Designing a nanobody against DNA end protector protein

Target, DNA end protector protein: MAIIRKEQDREVKEKLTESDIQGYFGTYFPMQKKYDLIVPNCFYTSDLEADLLAFRKSGFRDEFEIKISRADFKNDAKKMVEIWPERDNGRRYKADLEEMTKYEALEKGRLLNYFWYIVPYGLITPEEIPTFAGLMYIETVNRHNQKYQFRVIKDAKRLHGNKSSQEDYDKSLRKLGYRYWNLVEKNIKNKHDGKQNEIDS

Starting nanobody (both chains numbered sequentially): QLQLVESGGGLVQAGGSLRLSCTASGSTYLMGWFRQGPGKEREFVAYIITGSGVTYYADSVKGRFTISRDNAKNTLYLQMNSLKSEDTAVYYCAALPSGSSFDNVVWGKGTRVTVSS

The predicted pose of the binder on its target:
């Protein structure tokens, strides 16, 4: 049974970084069930990096853009991207370069299949984002062993039907492995500096 | 707090097999095995994403080791076949708890594997 809470209880009172939200999202059980793979800071073209890239069981991919300030959000409507079409020979040519806003590229089906904003509770409203974009709030929940939840406020629209390749999946899987390894390496280094000999024994 | 308990380490002859176990006291997003050989830094062995079952292996163990998970028992396994002397190490279970940041890695105490020639 869901607990009904006042709006003030849903606020995220501590200052969360983009990295914090990436971690809370990637480890959130409903997202683990929905997506086969969730990768932070993952390039999906040679030039475009998702704050979070996720693979659906269908082979469709979701991009999540994290915003923690309204100023950063308001600049998104003007964000330009370069589209570098690949010819049949596997090469990309400057003569084929297309420039457009990111929103236009998304709407034309030139990028990933789904696009979302993740923001702290109440930072932006569903009316402020493109009709095709989804919106999730990270919200305080204060449950046993859980500080936050992610609530879908507006579902993302499927922008096109082209599925990812096995190569796309394999590259992203490898990148997740490297990021997990780097996280663990950093954790070991920090513990060694502060609690020497505990791991060695 | 999430706790991890490893077991299954021991002495084994080269070419032999051994199965490690790690039981978690709570829900996890990702679980993995790491190892630290004599005089070496801890290194990645394999991981599994708890929900999807997707696995990934270090090149040095691919084809010889199999990571798996029994969801009902909340237990992670590492089946180690064709063991070599260079596999001698303390093997550590590590996990990312569900609903936590990526900084919150939880470790087991480790289980020793010695491969004799």
């Amino acid at each position: 049974m869901a607990i009904i809470r006042k709006e003030q209880d849903r606020e995220v009172k501590e200052k969360l970084t983009e990295s914090d939200i990436q971690g809370y999202f990637g480890t959130y059980f409903p997202m683990q069930k929905k997506y086969d793979l969730i990768v932070p800071n993952c390039f999906y073209t040679s030039d475009l990096e998702a704050d979070l890239l996720a693979f659906r069981k269908s082979g469709f991919r979701d991009e999540f853009e994290i915003k923690i300030s309204r100023a950063d959000f308001k600049n998104d409507a003007k964000k330009m991207v370069e589209i570098w079409p690949e010819r049949d020979n596997g090469r990309r040519y400057k003569a084929d370069l297309e420039e457009m806003t990111k929103y236009e590229a998304l709407e034309k089906g030139r990028l990933l299949n789904y696009f979302w904003y993740i923001v702290p509770y109440g930072l932006i409203t569903p009316e402020e984002i493109p009709t095709f974009a989804g919106l999730m709030y990270i919200e305080t929940v204060n449950r046993h062993n859980q500080k936050y939840q992610f609530r879908v406020i507006k579902d993302a629209k499927r922008l096109h039907g082209n599925k990812s390749s096995q190569e796309d999946y394999d590259k992203s899987l490898r990148k997740l492995g490297y990021r997990y390894w780097n996280l663990v390496e950093k954790n070991i280094k920090n513990k060694h500096d502060g609690k020497q000999n505990e791991i060695d024994s | 707090q999430l706790q991890l308990v490893e077991s299954g380490g021991g002495l084994v002859q080269a070419g032999g097999s051994l199965r490690l176990s790690c039981t978690a006291s709570g829900s996890t997003y990702l679980m993995g095995w790491f190892r630290q050989g004599p005089g070496k830094e801890r290194e990645f062995v394999a991981y599994i994403i708890t929900g999807s079952g997707v696995t990934y292996y270090a090149d040095s163990v691919k084809g010889r080791f199999t990571i798996s998970r029994d969801n009902a028992k909340n237990t992670l396994y590492l089946q180690m076949n064709s063991l070599k002397s260079e596999d001698t190490a303390v093997y550590y279970c590590a996990a990312l708890p569900s609903g936590s940041s990526f900084d919150n890695v939880v470790w087991g105490k480790g289980t020793r594997v010695t491969v004799s020639s």

All structures and effects on binding were computed rather than measured.

1. The nanobody received L to I at position 96 and S to A at position 98; predicted binding was enhanced. I96, like leucine, rested against target Y180, while A98 gave up serine's hydrogen bond to target Q32. The backbones of binder G51 and G32 gained hydrogen bonds to target Q32 and Y180, respectively. Both substitutions were kept, their separate effects unknown.

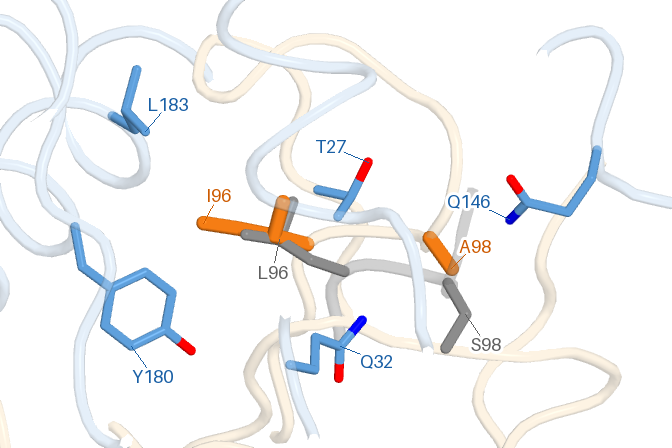
L to I at position 96 and S to A at position 98 near target Q32 and Y180, with old side chains gray, new ones orange and target residues blue. Each close-up shows one of several predicted models, with close polar atoms joined by dashes; the description keeps to bonds found in a majority of the models.

2. With G to I at position 99 and S to T at position 100, predicted binding was far weaker than for the best design so far. Both original residues had hydrogen-bonded to target T27 through their backbones, and the variant could not be placed reliably. Branched side chains may have disfavored the loop shape those bonds required.

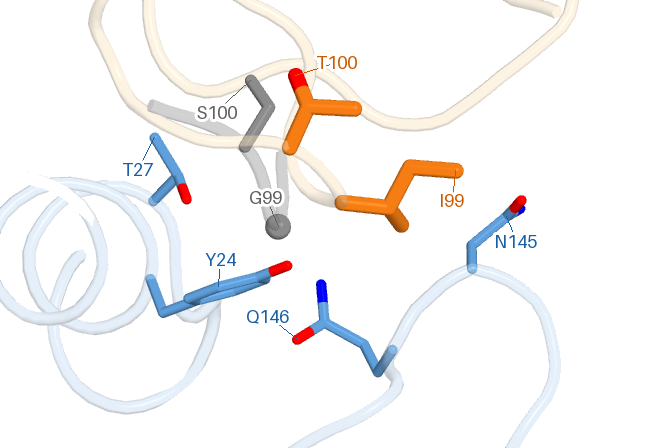
G to I at position 99 and S to T at position 100, overlaid on the earlier pose near target Y24 and T27.

3. The variant with Y to R at position 29 was predicted to bind far worse. Tyrosine had lain against target G26, T27 and Q32 and hydrogen-bonded to the backbone of target I38. No dependable pose emerged with arginine, which probably could not replace the flat ring and its hydroxyl.

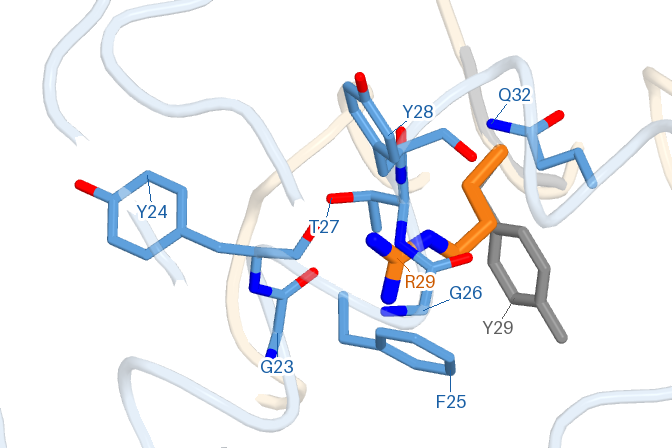
Y to R at position 29, overlaid on the earlier pose near target G26, T27 and Q32.

4. After A to N at position 98, modelled binding deteriorated. Alanine had only grazed target T27 and Q32. Asparagine hydrogen-bonded to that glutamine, but binder G51 lost its own bond to it, suggesting an unfavorable trade.

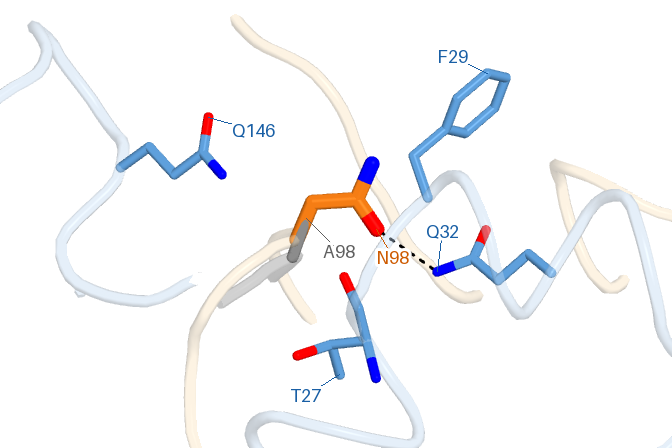
A to N at position 98, near target T27 and Q32.

5. Introducing L to Y at position 30 and S to R at position 52 severely impaired predicted binding. L30 had touched target L176 and Y180, and S52 had hydrogen-bonded to the backbone of target D36. The variant's placement was uncertain; either larger side chain might have crowded the interface.

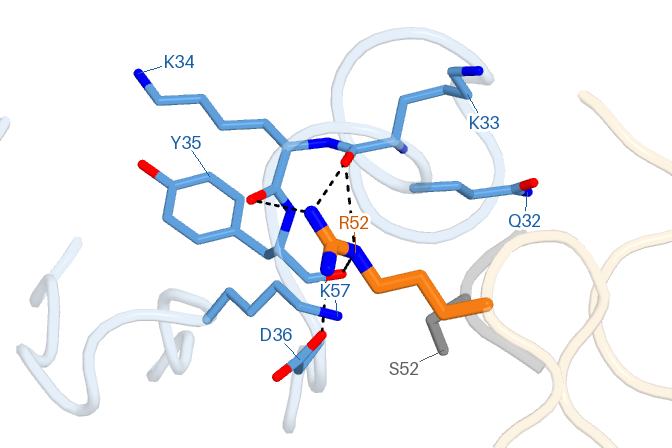
S to R at position 52, near target Y35 and D36.

6. The next variant combined I to Y at position 49 with S to R at position 52; computed binding was greatly diminished. I49 had made a hydrophobic contact with target L37, and again no reliable pose was found. Suspicion fell on the recurring arginine, although it was never tested alone.

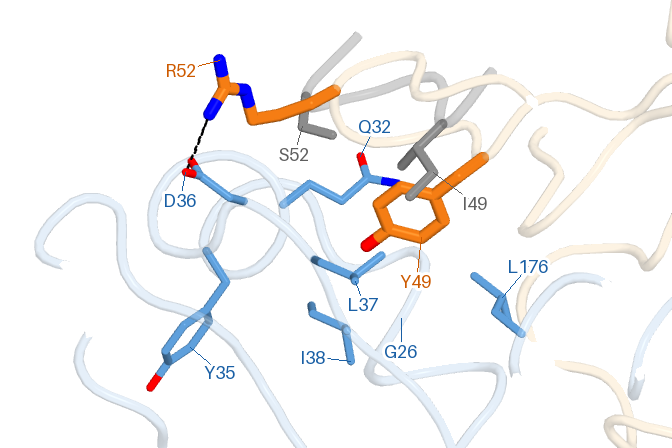
I to Y at position 49 and S to R at position 52, near target D36 and L37.

7. Against the best design so far, T to A at position 28 with I to L at position 49 gave weaker predicted binding. Position 28 skimmed target Q32 either way. Leucine lost isoleucine's contact with target L37 and only brushed target D36 and L176, so side-chain shape may have mattered. Binder G51 also lost its hydrogen bond.

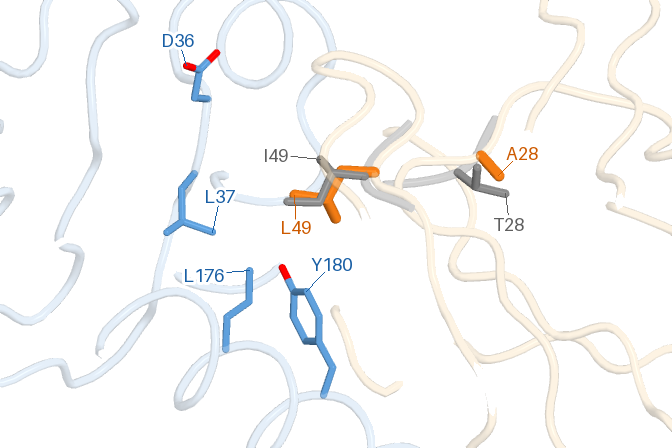
T to A at position 28 and I to L at position 49, with target D36, L37 and L176.

8. The variant with V to P at position 54 and A to G at position 98 was expected to bind worse. Position 54 exchanged target D36 for L173, and G98 scarcely reached target T27. Binder Y47 gained a hydrogen bond, but contacts lost at binder G51, Y56 and F102 perhaps outweighed it.

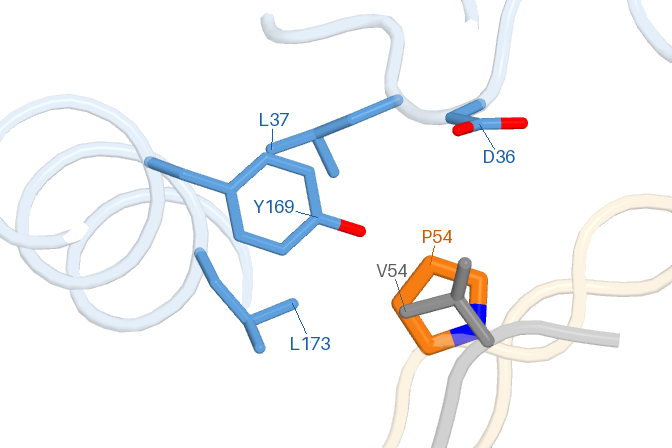
V to P at position 54, near target D36 and L173.

9. Predicted binding after S to L at position 100 deteriorated sharply, leaving no trustworthy pose. Serine had bonded to target T27 through its backbone, which leucine shares, so that contact alone did not explain the loss. The loop may have needed a small or polar residue here.

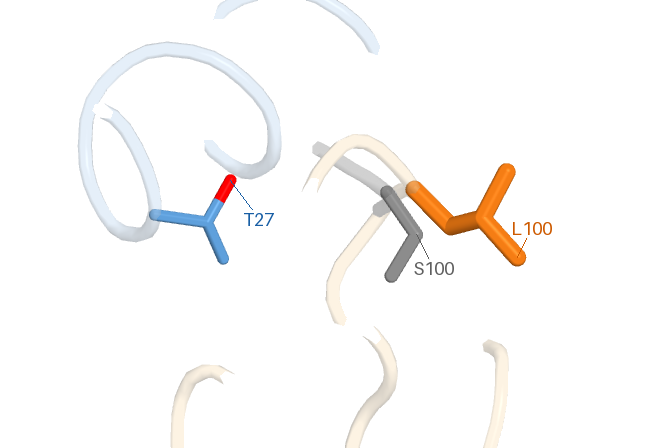
S to L at position 100, beside target T27.

10. Swapped into the best design so far, T to N at position 28 and Y to D at position 29 greatly impaired modelled binding. The complex could not be predicted with confidence. T28 had hardly touched target Q32, so removal of the Y29 ring from target G26, T27 and Q32 seemed the likelier cause, as in variant 3.

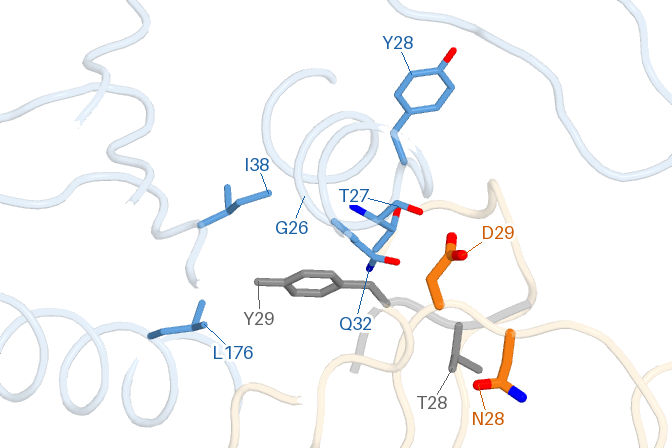
T to N at position 28 and Y to D at position 29, near target G26, T27 and Q32.

11. The nanobody received S to F at position 101 and F to L at position 102; predicted binding fell steeply, with no convincing pose. S101 had been peripheral, whereas F102 had nestled among target Q22, G23, G26 and P40. Losing that ring was a plausible cause, but so was added bulk next door.

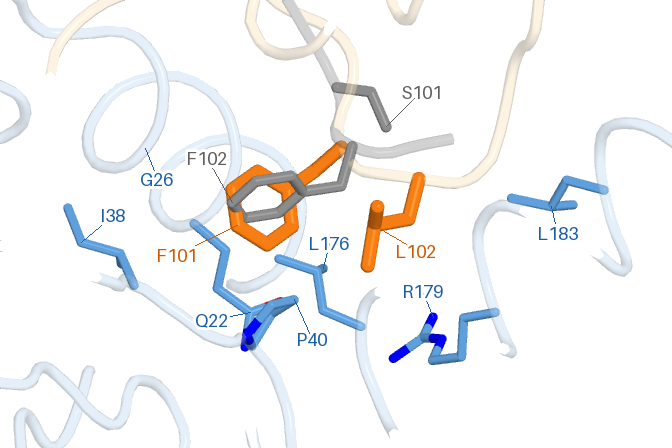
S to F at position 101 and F to L at position 102, near target Q22, G26 and P40.

12. With D to F at position 103, computed binding was weaker than for the best design so far. Phenylalanine retained aspartate's contact with target L183 and added target S19. However, binder F102 lost target Q22, G26 and P40, suggesting that the new ring disturbed its neighbor.

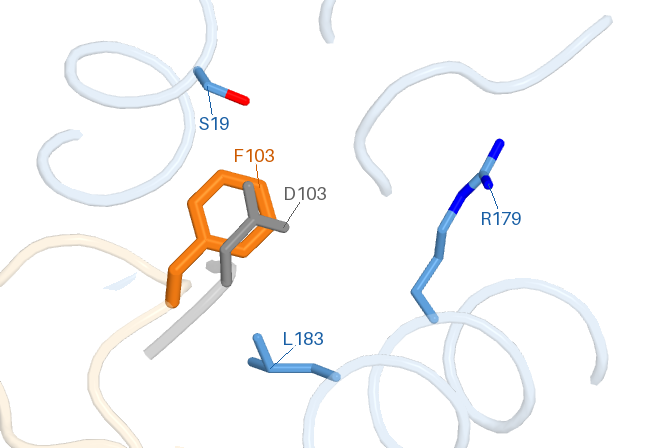
D to F at position 103, near target S19 and L183.

13. The variant with G to F at position 32 and V to K at position 54 was predicted to bind worse. F32 pressed against target Y180, replacing glycine's backbone hydrogen bond, and position 54 left target D36 for Y169 and L173. The pose shifted and binder F34 and Y47 lost contact with target Y180, possibly displaced by the added ring.

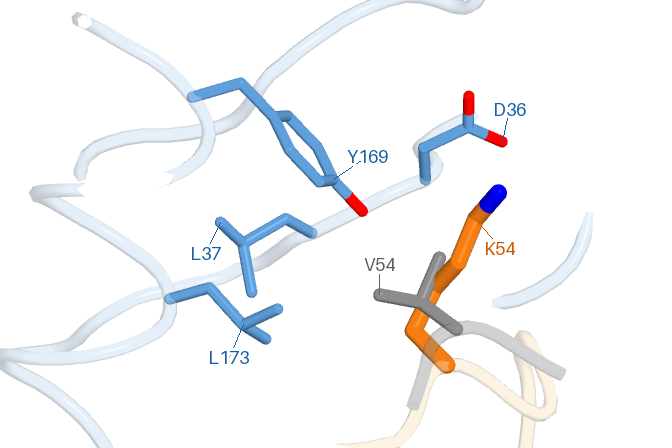
V to K at position 54, near target D36, Y169 and L173.

14. After D to E at position 103, expected binding deteriorated. Glutamate still touched target L183 and added a salt bridge to target K186, so the contacts did not explain the decline. In general, exposed charge pairs can contribute little because water competes for both partners.

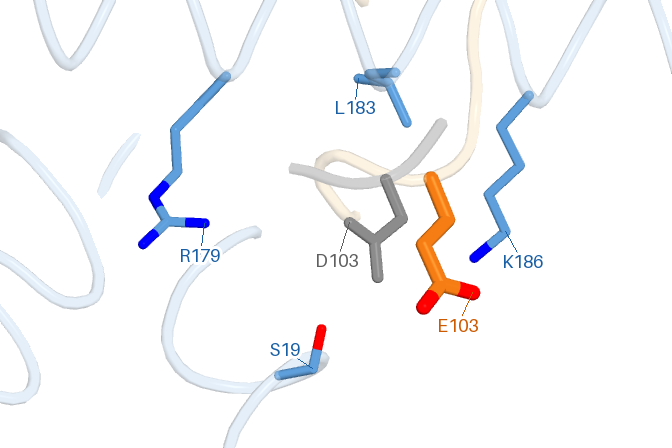
D to E at position 103, near target L183 and K186.

15. Introducing G to H at position 51 and A to M at position 94 boosted predicted binding. H51 lay against target F29, Q32 and K33, replacing glycine's backbone bond to Q32. M94 kept alanine's packing against target Y180 without its backbone bond, while binder F102 gained a backbone bond to that tyrosine. The larger side chains may have filled spare room, and both were carried forward.

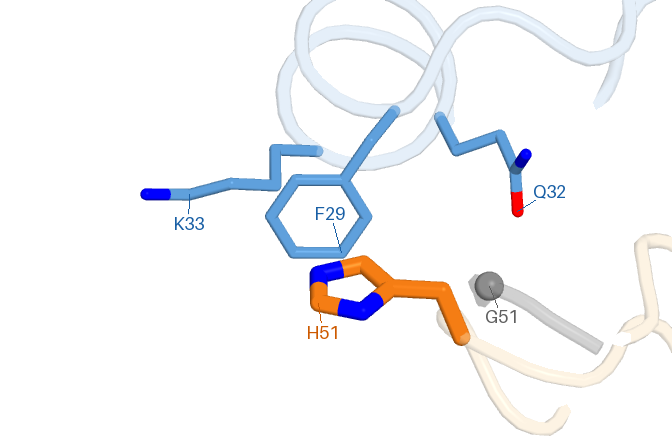
G to H at position 51, near target F29, Q32 and K33.

16. The next substitution was I to V at position 96; modelled binding was enhanced, and valine was retained. Both residues contacted target Y180, leaving the gain unexplained by contacts. The smaller side chain perhaps fitted more easily with binder M94 against the same ring.

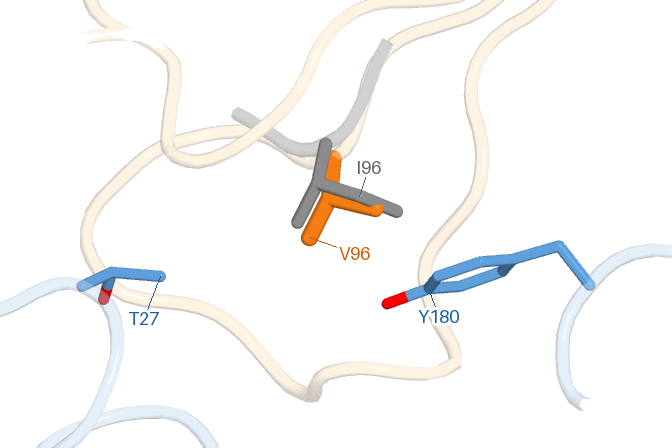
I to V at position 96, near target T27 and Y180.

17. Relative to the best design so far, M to A at position 94 gave much weaker predicted binding. Alanine made a backbone hydrogen bond to target Y180 in place of methionine's packing. The nanobody shifted, and its F102 lost target Q22 and G26. This isolated reversal showed that methionine mattered in this background, probably by steadying the pose.

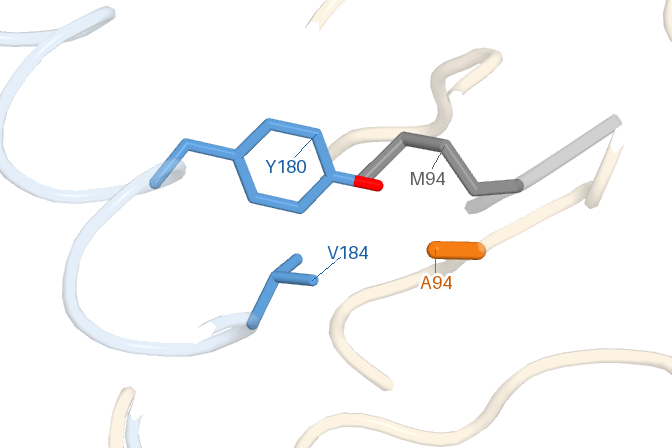
M to A at position 94, near target Y180 and V184.

18. Computed binding after D to T at position 103 deteriorated greatly, and the pose became uncertain. In the best design so far, aspartate touched target L183 and formed a salt bridge with target R179, which neutral threonine could not reproduce. Given the earlier phenylalanine and glutamate variants, both charge and length seemed to matter.

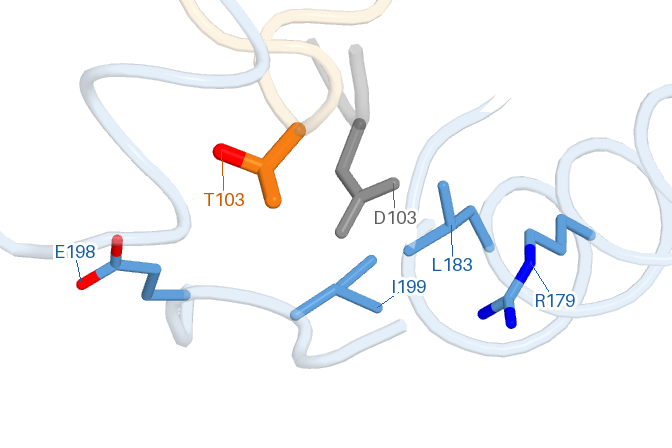
D to T at position 103, near target R179 and L183.

Variant 16 was the best overall, with a confidently modelled interface and far better predicted binding than the start. It carried G to H at position 51, A to M at position 94, L to V at position 96 and S to A at position 98.

Final nanobody: QLQLVESGGGLVQAGGSLRLSCTASGSTYLMGWFRQGPGKEREFVAYIITHSGVTYYADSVKGRFTISRDNAKNTLYLQMNSLKSEDTAVYYCMAVPAGSSFDNVVWGKGTRVTVSS

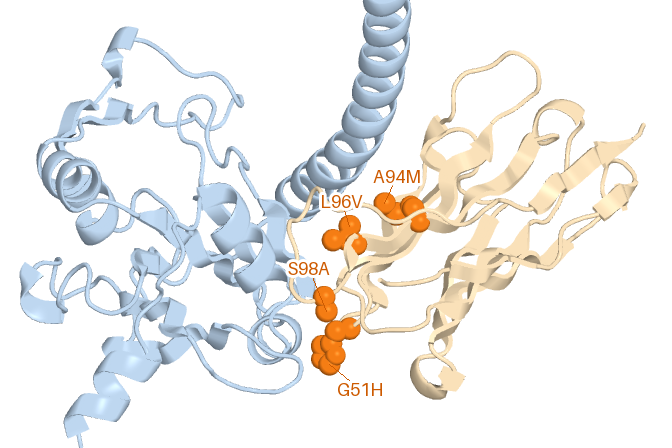
The final complex, with the target pale blue, the binder pale orange and side chains that differ from the start as orange spheres.

The predictions favored a hydrophobic surround for target Y180, supplied by binder L30, F34, M94, V96 and V105, with long methionine preferred at 94 and compact valine at 96. Binder F44, Y47, Y56 and W107 also met the stretch from target L173 to V184, though none was varied. Around target Q22 to Q32, the models favored aromatic binder Y29 and probably F102, and near target R179, the short, acidic binder D103. Support for binder I49, H51 and S52 came only from paired substitutions.

The predictions argued against removing the ring at binder position 29 or 102, and tentatively against arginine at 52 or bulk at 32. They did not reliably reward a new hydrogen bond or salt bridge. Beside target T27, they favored keeping the binder's loop small, with A98, G99 and S100.